# Mutating a nanobody against a Bacillus DUF370 protein

The starting design is a nanobody modelled against helices and a strand of its target, a DUF370 domain-containing protein from Bacillus.

Starting nanobody: EVQLVESGGGVVQPGGSLRLSCAASGFSLSDSWTYWYRQAAGIERELIAYILSGGRIYYVDSVKGRFTISRDNSENTMYLQMNSLRAEDTGLYYCARRARVKTPSGVYRISPRHWGQGTLVTVSS

Target: MFIHLGENVVVPIREIVAILDGQLFYSSTIVQEFIDGQSKTKEIIEISTTMKTIIVTLNQIYFSPLASVTLKRRSTQLFETGQINLENEQ

Here is the predicted structure of the unmutated complex.
């Protein structure tokens, strides 16, 4: 099963290690150090200059313009049922 | 050839100021993610400030309010203004760059960091 990260970028859900709010990259030293450490062995893919969510996978780091709540809901729905209508939230 | 050359390091007293420069050649800084790092003796390089796509600027907490990163695209040079310097700011200061390389799918791949040689900052009385 795959999830869209924007701009026709898709990743297998099973490969997702973490989904982080993009604001944490700007405001959290721990998140900055974590991403910096991960980027030593993984390529970074900038999907858009608007950077709302950071998705860490087994092989790559994605900077996605989609909101983290949206991506977390999509991943949960695809794992569990695939029939849950999305809530109207960011 | 891609090059980053730091300058402006020196010896300064606590509370003093220095301005570091990072002159780039072989690429445009405006097409890059650009960083300042520092390394004190016996520890790993630490990220201190950076400029990302869209010109967004970030600082780690230990330098926020004291250091200012900027970029002059006409000179292809990045700067770090360091004010209110402390002994713990002593170290070798590096600039670094990651290229933004457009892929066939239209998104950008961000390349590995390319490092400058460093400039030494010593804060001592």
């Amino acid at each position: 099963m795959f999830i869209h990260l924007g701009e026709n970028v898709v990743v297998p859900i099973r490969e997702i290690v973490a989904i982080l709010d993009g604001q944490l990259f700007y405001s959290s030293t721990i998140v900055q150090e974590f991403i910096d450490g991960q980027s030593k062995t993984k390529e970074i893919i900038e999907i858009s200059t608007t950077m709302k969510t950071i998705i860490v996978t087994l092989n790559q780091i994605y900077f996605s313009p989609l909101a983290s709540v949206t991506l977390k809901r999509r991943s949960t729905q695809l794992f569990e049922t695939g029939q849950i209508n999305l809530e109207n939230e960011q | 050839e891609v090059q980053l050359v730091e300058s402006g390091g020196g010896v300064v007293q606590p509370g003093g100021s220095l301005r570091l420069s990072c002159a780039a050649s072989g690429f445009s800084l405006s097409d890059s993610w650009t960083y300042w790092y520092r390394q004190a003796a016996g520890i790993e390089r630490e990220l201190i400030a950076y400029i990302l796509s869209g010109g967004r600027i970030y600082y780690v907490d230990s330098v926020k309010g004291r250091f200012t990163i900027s970029r002059d695209n006409s000179e292809n040079t990045m700067y770090l203004q360091m004010n209110s310097l402390r002994a713990e700011d002593t170290g070798l200061y590096y600039c670094a760059r990651r290229a933004r390389v457009k892929t066939p799918s239209g998104v950008y791949r961000i390349s590995p960091r390319h490092w400058g040689q460093g400039t030494l900052v010593t804060v001592s009385s």

Numbering is sequential along each chain, with no antibody scheme. In CDR3, Tyr108 and Ile110 pair backbones with target Glu46 and Ile44, while Arg100, Arg109 and Arg113 form salt bridges with target Glu46, Glu43 and Asp36. CDR1's Trp33 rests on target Ile44 and Phe63, and CDR2 covers the target's helical Phe25 and Tyr26.

Every structure and effect on binding here comes from computation, not experiment. Each mutant is built from and compared with the reference, the best design so far.

## Y50V, Y58W and V107R

What happens when three contacting residues change together? They are predicted to destabilize the complex. Val50 loses tyrosine's hydrogen bond to the target's Phe25 backbone, while Trp58 stays on target Tyr26. Arg107 reaches target Glu7 and Val9 but leaves Ile47. No single mutation can be blamed.

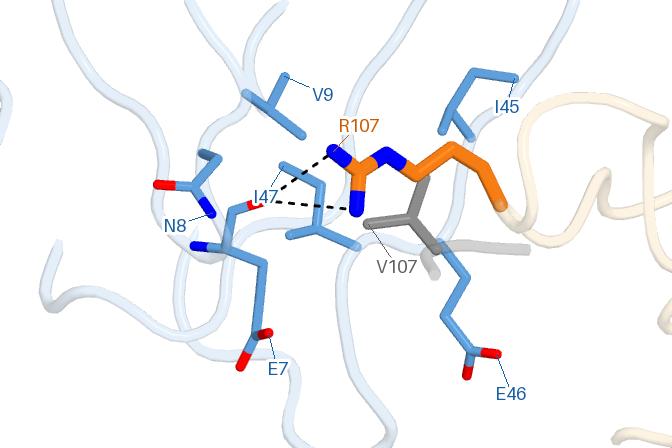
V107R near target Glu7, Val9, Ile45 and Ile47, with the old side chain gray, the new orange and the target blue. Each close-up shows one of several predicted models, with close polar atoms joined by dashes; a bond that most other predictions lack is treated as absent in the text.

## S28T

Does an extra methyl group in CDR1 matter? S28T is predicted to be tolerated, without benefit. Neither serine nor threonine steadily touches the target.

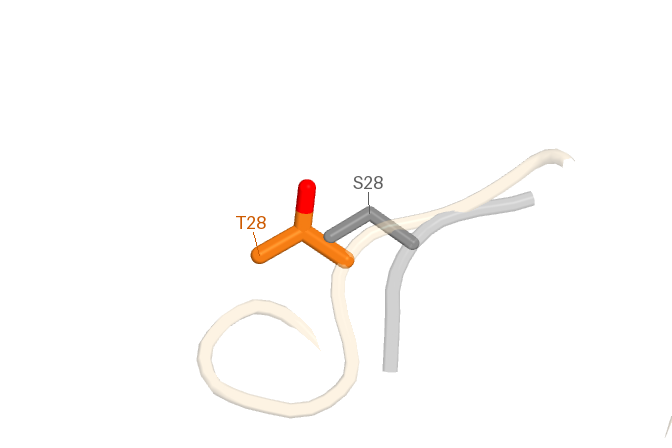
S28T, with no target residue close enough to draw.

## R56P

How does proline fare in CDR2? R56P is predicted to be damaging. Like arginine, it touches target Tyr26, but binder Ser53 loses target Thr49. Proline's rigid backbone may distort the loop.

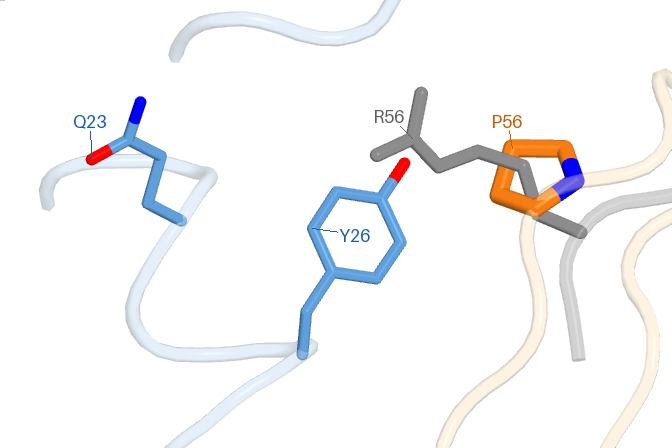
R56P beside target Gln23 and Tyr26.

## S28T, R56E, Y58F and V101E

What comes of a more acidic mutant? The predicted effect is neutral. Glu56 and Phe58 still lie against target Tyr26, and binder positions 28 and 101 make no lasting contact. That patch seems to need neither Arg56's charge nor Tyr58's hydroxyl.

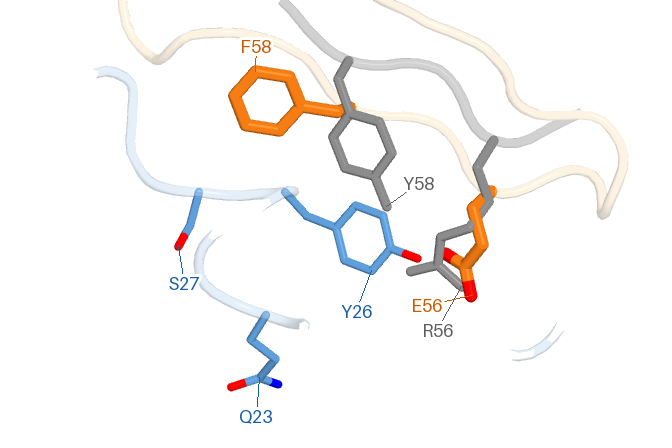
Y58F and R56E near target Gln23, Tyr26 and Ser27.

## R98N

Can asparagine replace this CDR3 arginine? R98N is predicted to destabilize the complex severely. Arg98 hydrogen-bonds to target Ser39, but the mutant cannot be placed reliably, so the cause is unclear.

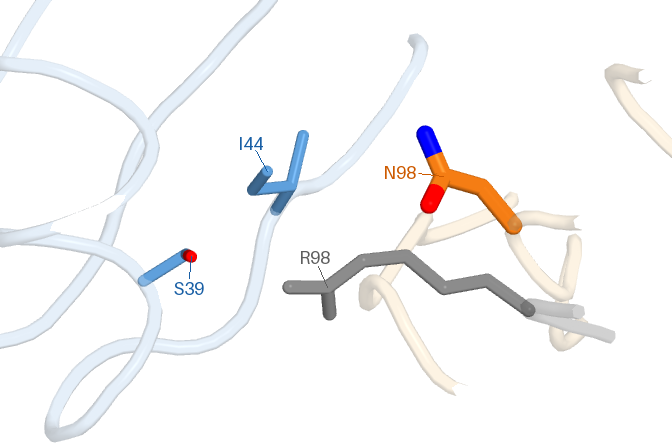
R98N with target Ser39 and Ile44.

## Y50M, S53T and Y58T

What if CDR2 loses two aromatic rings and gains a methyl? This mutant is predicted to stabilize the complex and replaces the starting design as the reference. Met50 still touches target Phe25, without the hydrogen bond. Thr53 keeps serine's bond to target Glu46 and adds packing there, and Thr58 stays on target Tyr26.

The binder's framework also joins in: Tyr37 meets target Asp36, and Val60 and Asp61 meet target Thr29. Smaller side chains may let the helix settle closer, though no mutation is tested alone.

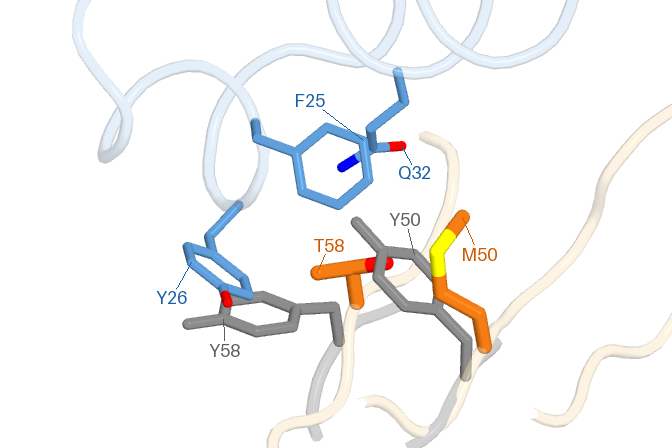
Y58T and Y50M against target Phe25, Tyr26 and Gln32.

## R56I

Does a hydrophobic residue suit position 56? R56I is predicted to be tolerated, and the reference stands. Isoleucine drops arginine's hydrogen bond to target Gln23 but keeps Tyr26, suggesting that the bond adds little.

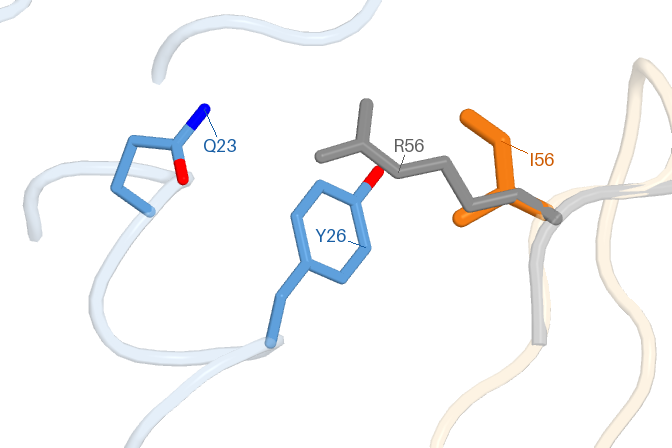
R56I beside target Gln23 and Tyr26.

## M50Y, R56I, V107T and P112G

How does Tyr50 do on returning with three other mutations? The combination is predicted to be advantageous and becomes the reference. Tyr50, Ile56 and Thr107 keep their predecessors' packing partners: target Phe25, Tyr26, and Ile45 with Ile47, respectively. Gly112, like proline, has no steady partner.

The new contacts lie elsewhere, as binder Leu47 meets target Gln32, Arg98 bonds to the target's Lys42 backbone, and Ser111 touches target Glu43. Glycine may let CDR3 relax, but the credit belongs to the set.

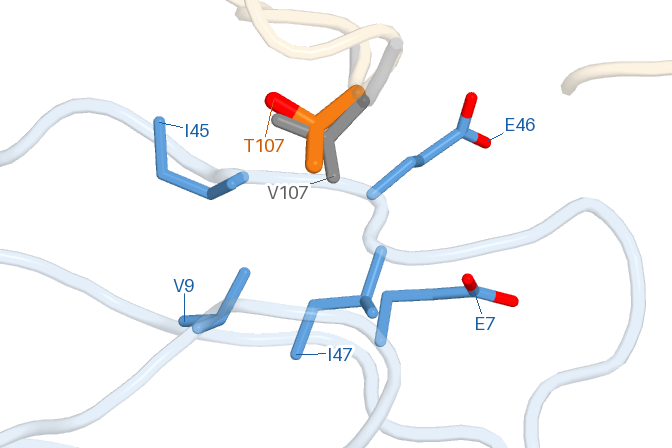
V107T near target Val9, Ile45 and Ile47.

## R113N

What is this arginine's salt bridge worth? R113N is predicted to leave stability about unchanged and is not kept. Arg113 engages target Asp36 and Ser39, while asparagine holds neither. The cost of pulling water off the charges may offset their attraction.

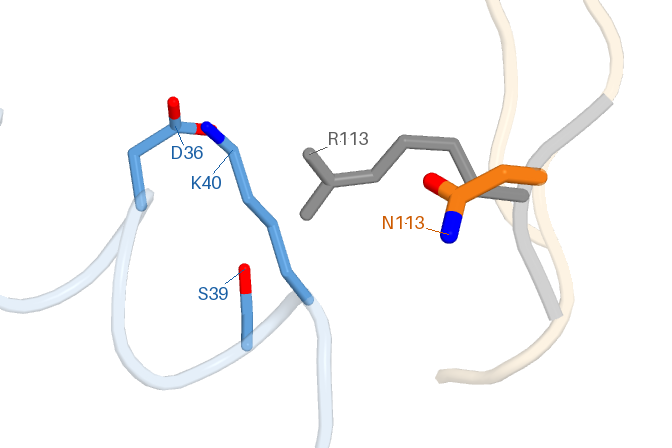
R113N near target Asp36, Ser39 and Lys40.

## T53S, I56R and T107V

What follows from restoring three starting residues? Together they are predicted to be tolerated, leaving the reference in place. Ser53 still bonds to target Glu46, Arg56 touches target Tyr26, and Val107 covers target Ile45 and Ile47, much as before.

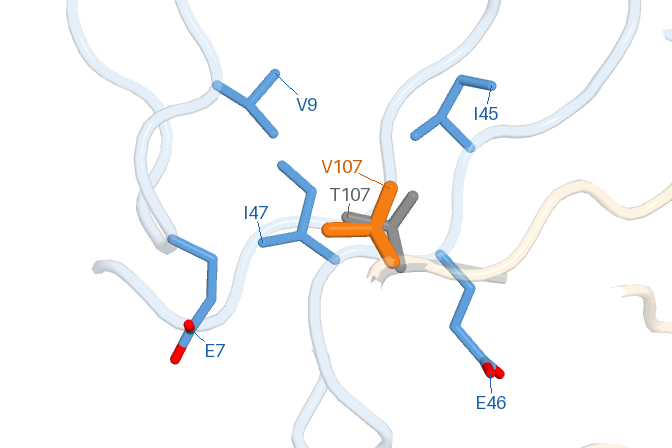
T107V near target Val9, Ile45 and Ile47.

## T34S, T53S, T107V and R113Y

And if two of those reversions accompany T34S and R113Y? The mutant is predicted to be damaging. Tyr113 reduces the salt bridge with target Asp36 to a hydrogen bond, and binder Tyr37 and Leu47 lose their packing on that aspartate. Since R113N is tolerated, the lost charge alone is an unlikely cause. Tyrosine's bulk, or an indirect effect of the noncontacting Ser34, may matter more.

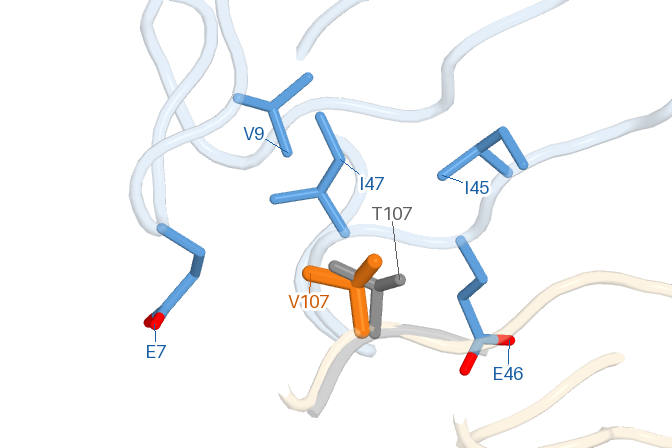
T107V with target Glu7, Ile45 and Ile47.

## R98A

What does trimming Arg98 to a methyl do? R98A is predicted to stabilize the complex and is carried forward. Hydrogen bonds to target Ser39 and Lys42 disappear, and alanine makes no steady contact. However, binder Tyr50 now packs against target Gln32 and bonds to the backbone of Gln32 and Asp36.

Removing bulk may improve the fit against the helix. Shortening alone is not the whole explanation, since the polar asparagine fares badly here in the starting design.

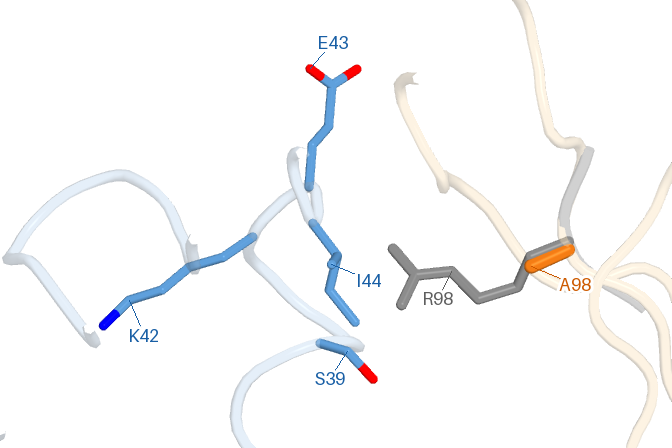
R98A near target Ser39, Lys42 and Ile44.

## T58Y, A98R, A99R and T107V

How do three larger side chains fare alongside T107V? They are predicted to be severely damaging. In the reference, Thr58 hydrogen-bonds to target Gln32 and the backbone of Phe25 and Tyr26, whereas Tyr58 only leans on Tyr26 and Gln32. Arg98 merely grazes the target, Arg99 finds no steady partner, and Val107 adds target Val9. Lost bonds and crowding could both contribute.

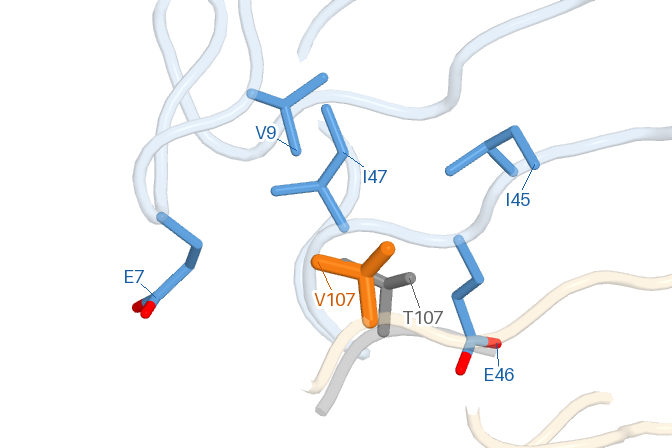
T107V beside target Val9, Ile45 and Ile47.

## L29I

Does moving a side-chain branch in CDR1 register? L29I is predicted to be neutral and is not adopted. Neither residue holds on to the target. Binder Thr53 and Thr58 lose hydrogen bonds to target Glu46 and Gln32, so those particular bonds appear dispensable.

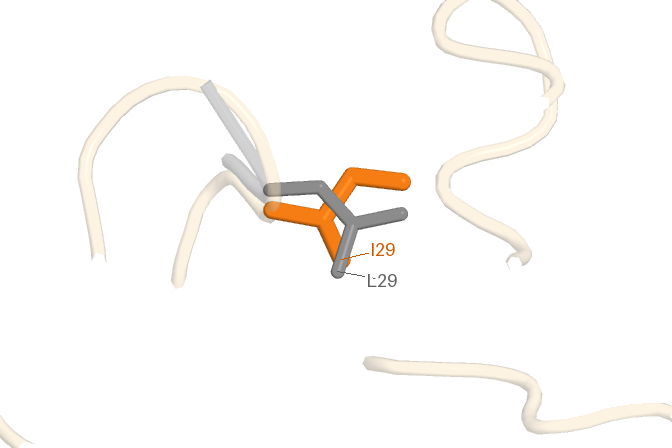
L29I, with no target residue near enough to show.

## W33R

Can arginine stand in for CDR1's tryptophan? W33R is predicted to destabilize the complex greatly. Trp33 covers target Ile44 and Phe63, a hydrophobic patch that probably suits a charge poorly. The mutant's placement is too uncertain to assign new contacts.

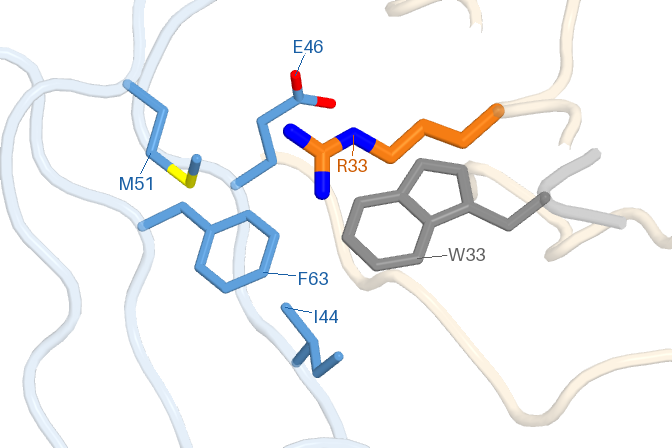
W33R with target Ile44, Glu46, Met51 and Phe63.

## T58Y, V101E, T107V and S111T

What about Tyr58 with a different set of CDR3 mutations? Strong destabilization is predicted, with no trustworthy model of the complex. The mutant removes the Thr58 hydroxyl beside the target helix and alters Ser111, which touches target Glu43. Val101 has no steady contact to lose. V101E and T107V each appear in tolerated mutants, so suspicion falls on T58Y, though S111T is not excluded.

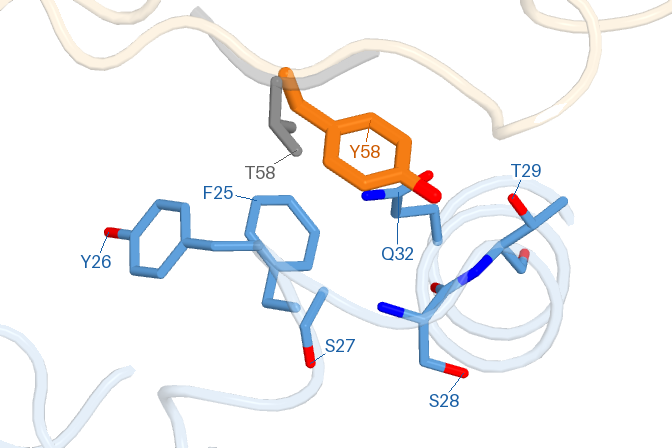
T58Y laid onto the reference's pose, near target Phe25, Tyr26 and Gln32.

## The final design and what the target wants

The best design overall is the R98A mutant: EVQLVESGGGVVQPGGSLRLSCAASGFSLSDSWTYWYRQAAGIERELIAYILTGGIITYVDSVKGRFTISRDNSENTMYLQMNSLRAEDTGLYYCARAARVKTPSGTYRISGRHWGQGTLVTVSS

It carries S53T, R56I, Y58T, R98A, V107T and P112G, and is predicted to form a far more stable complex than the starting design.

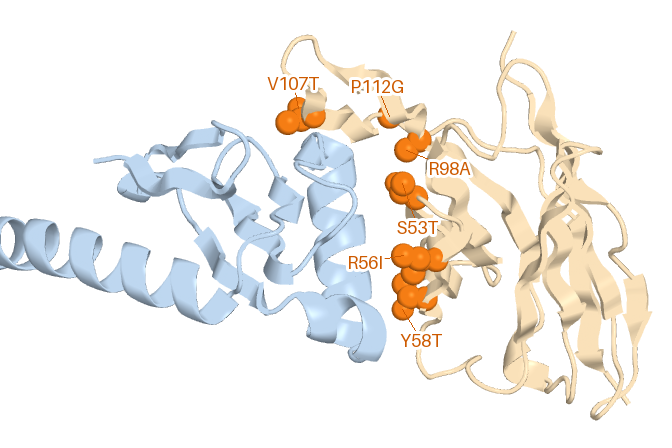
The final complex, with the target pale blue, the binder pale orange and side chains that differ from the start as orange spheres.

The predictions favor a binder that holds both strand and helix. Along the strand, binder Tyr108 and Ile110 supply backbone pairing, Arg100 and Arg109 meet target Glu46 and Glu43, and the large aromatic Trp33 covers target Ile44 and Phe63. Along the helical face, they favor the small hydroxyl-bearing Thr58 against target Phe25 and Tyr26, with binder Tyr50 and the framework close to target Thr29, Gln32 and Asp36, and alanine at binder position 98.

Other binder positions look flexible: serine or threonine at 53, valine or threonine at 107, and charged or hydrophobic residues at 56. The predictions disfavor arginine at 33, proline at 56, asparagine at 98, and combinations that return tyrosine to 58.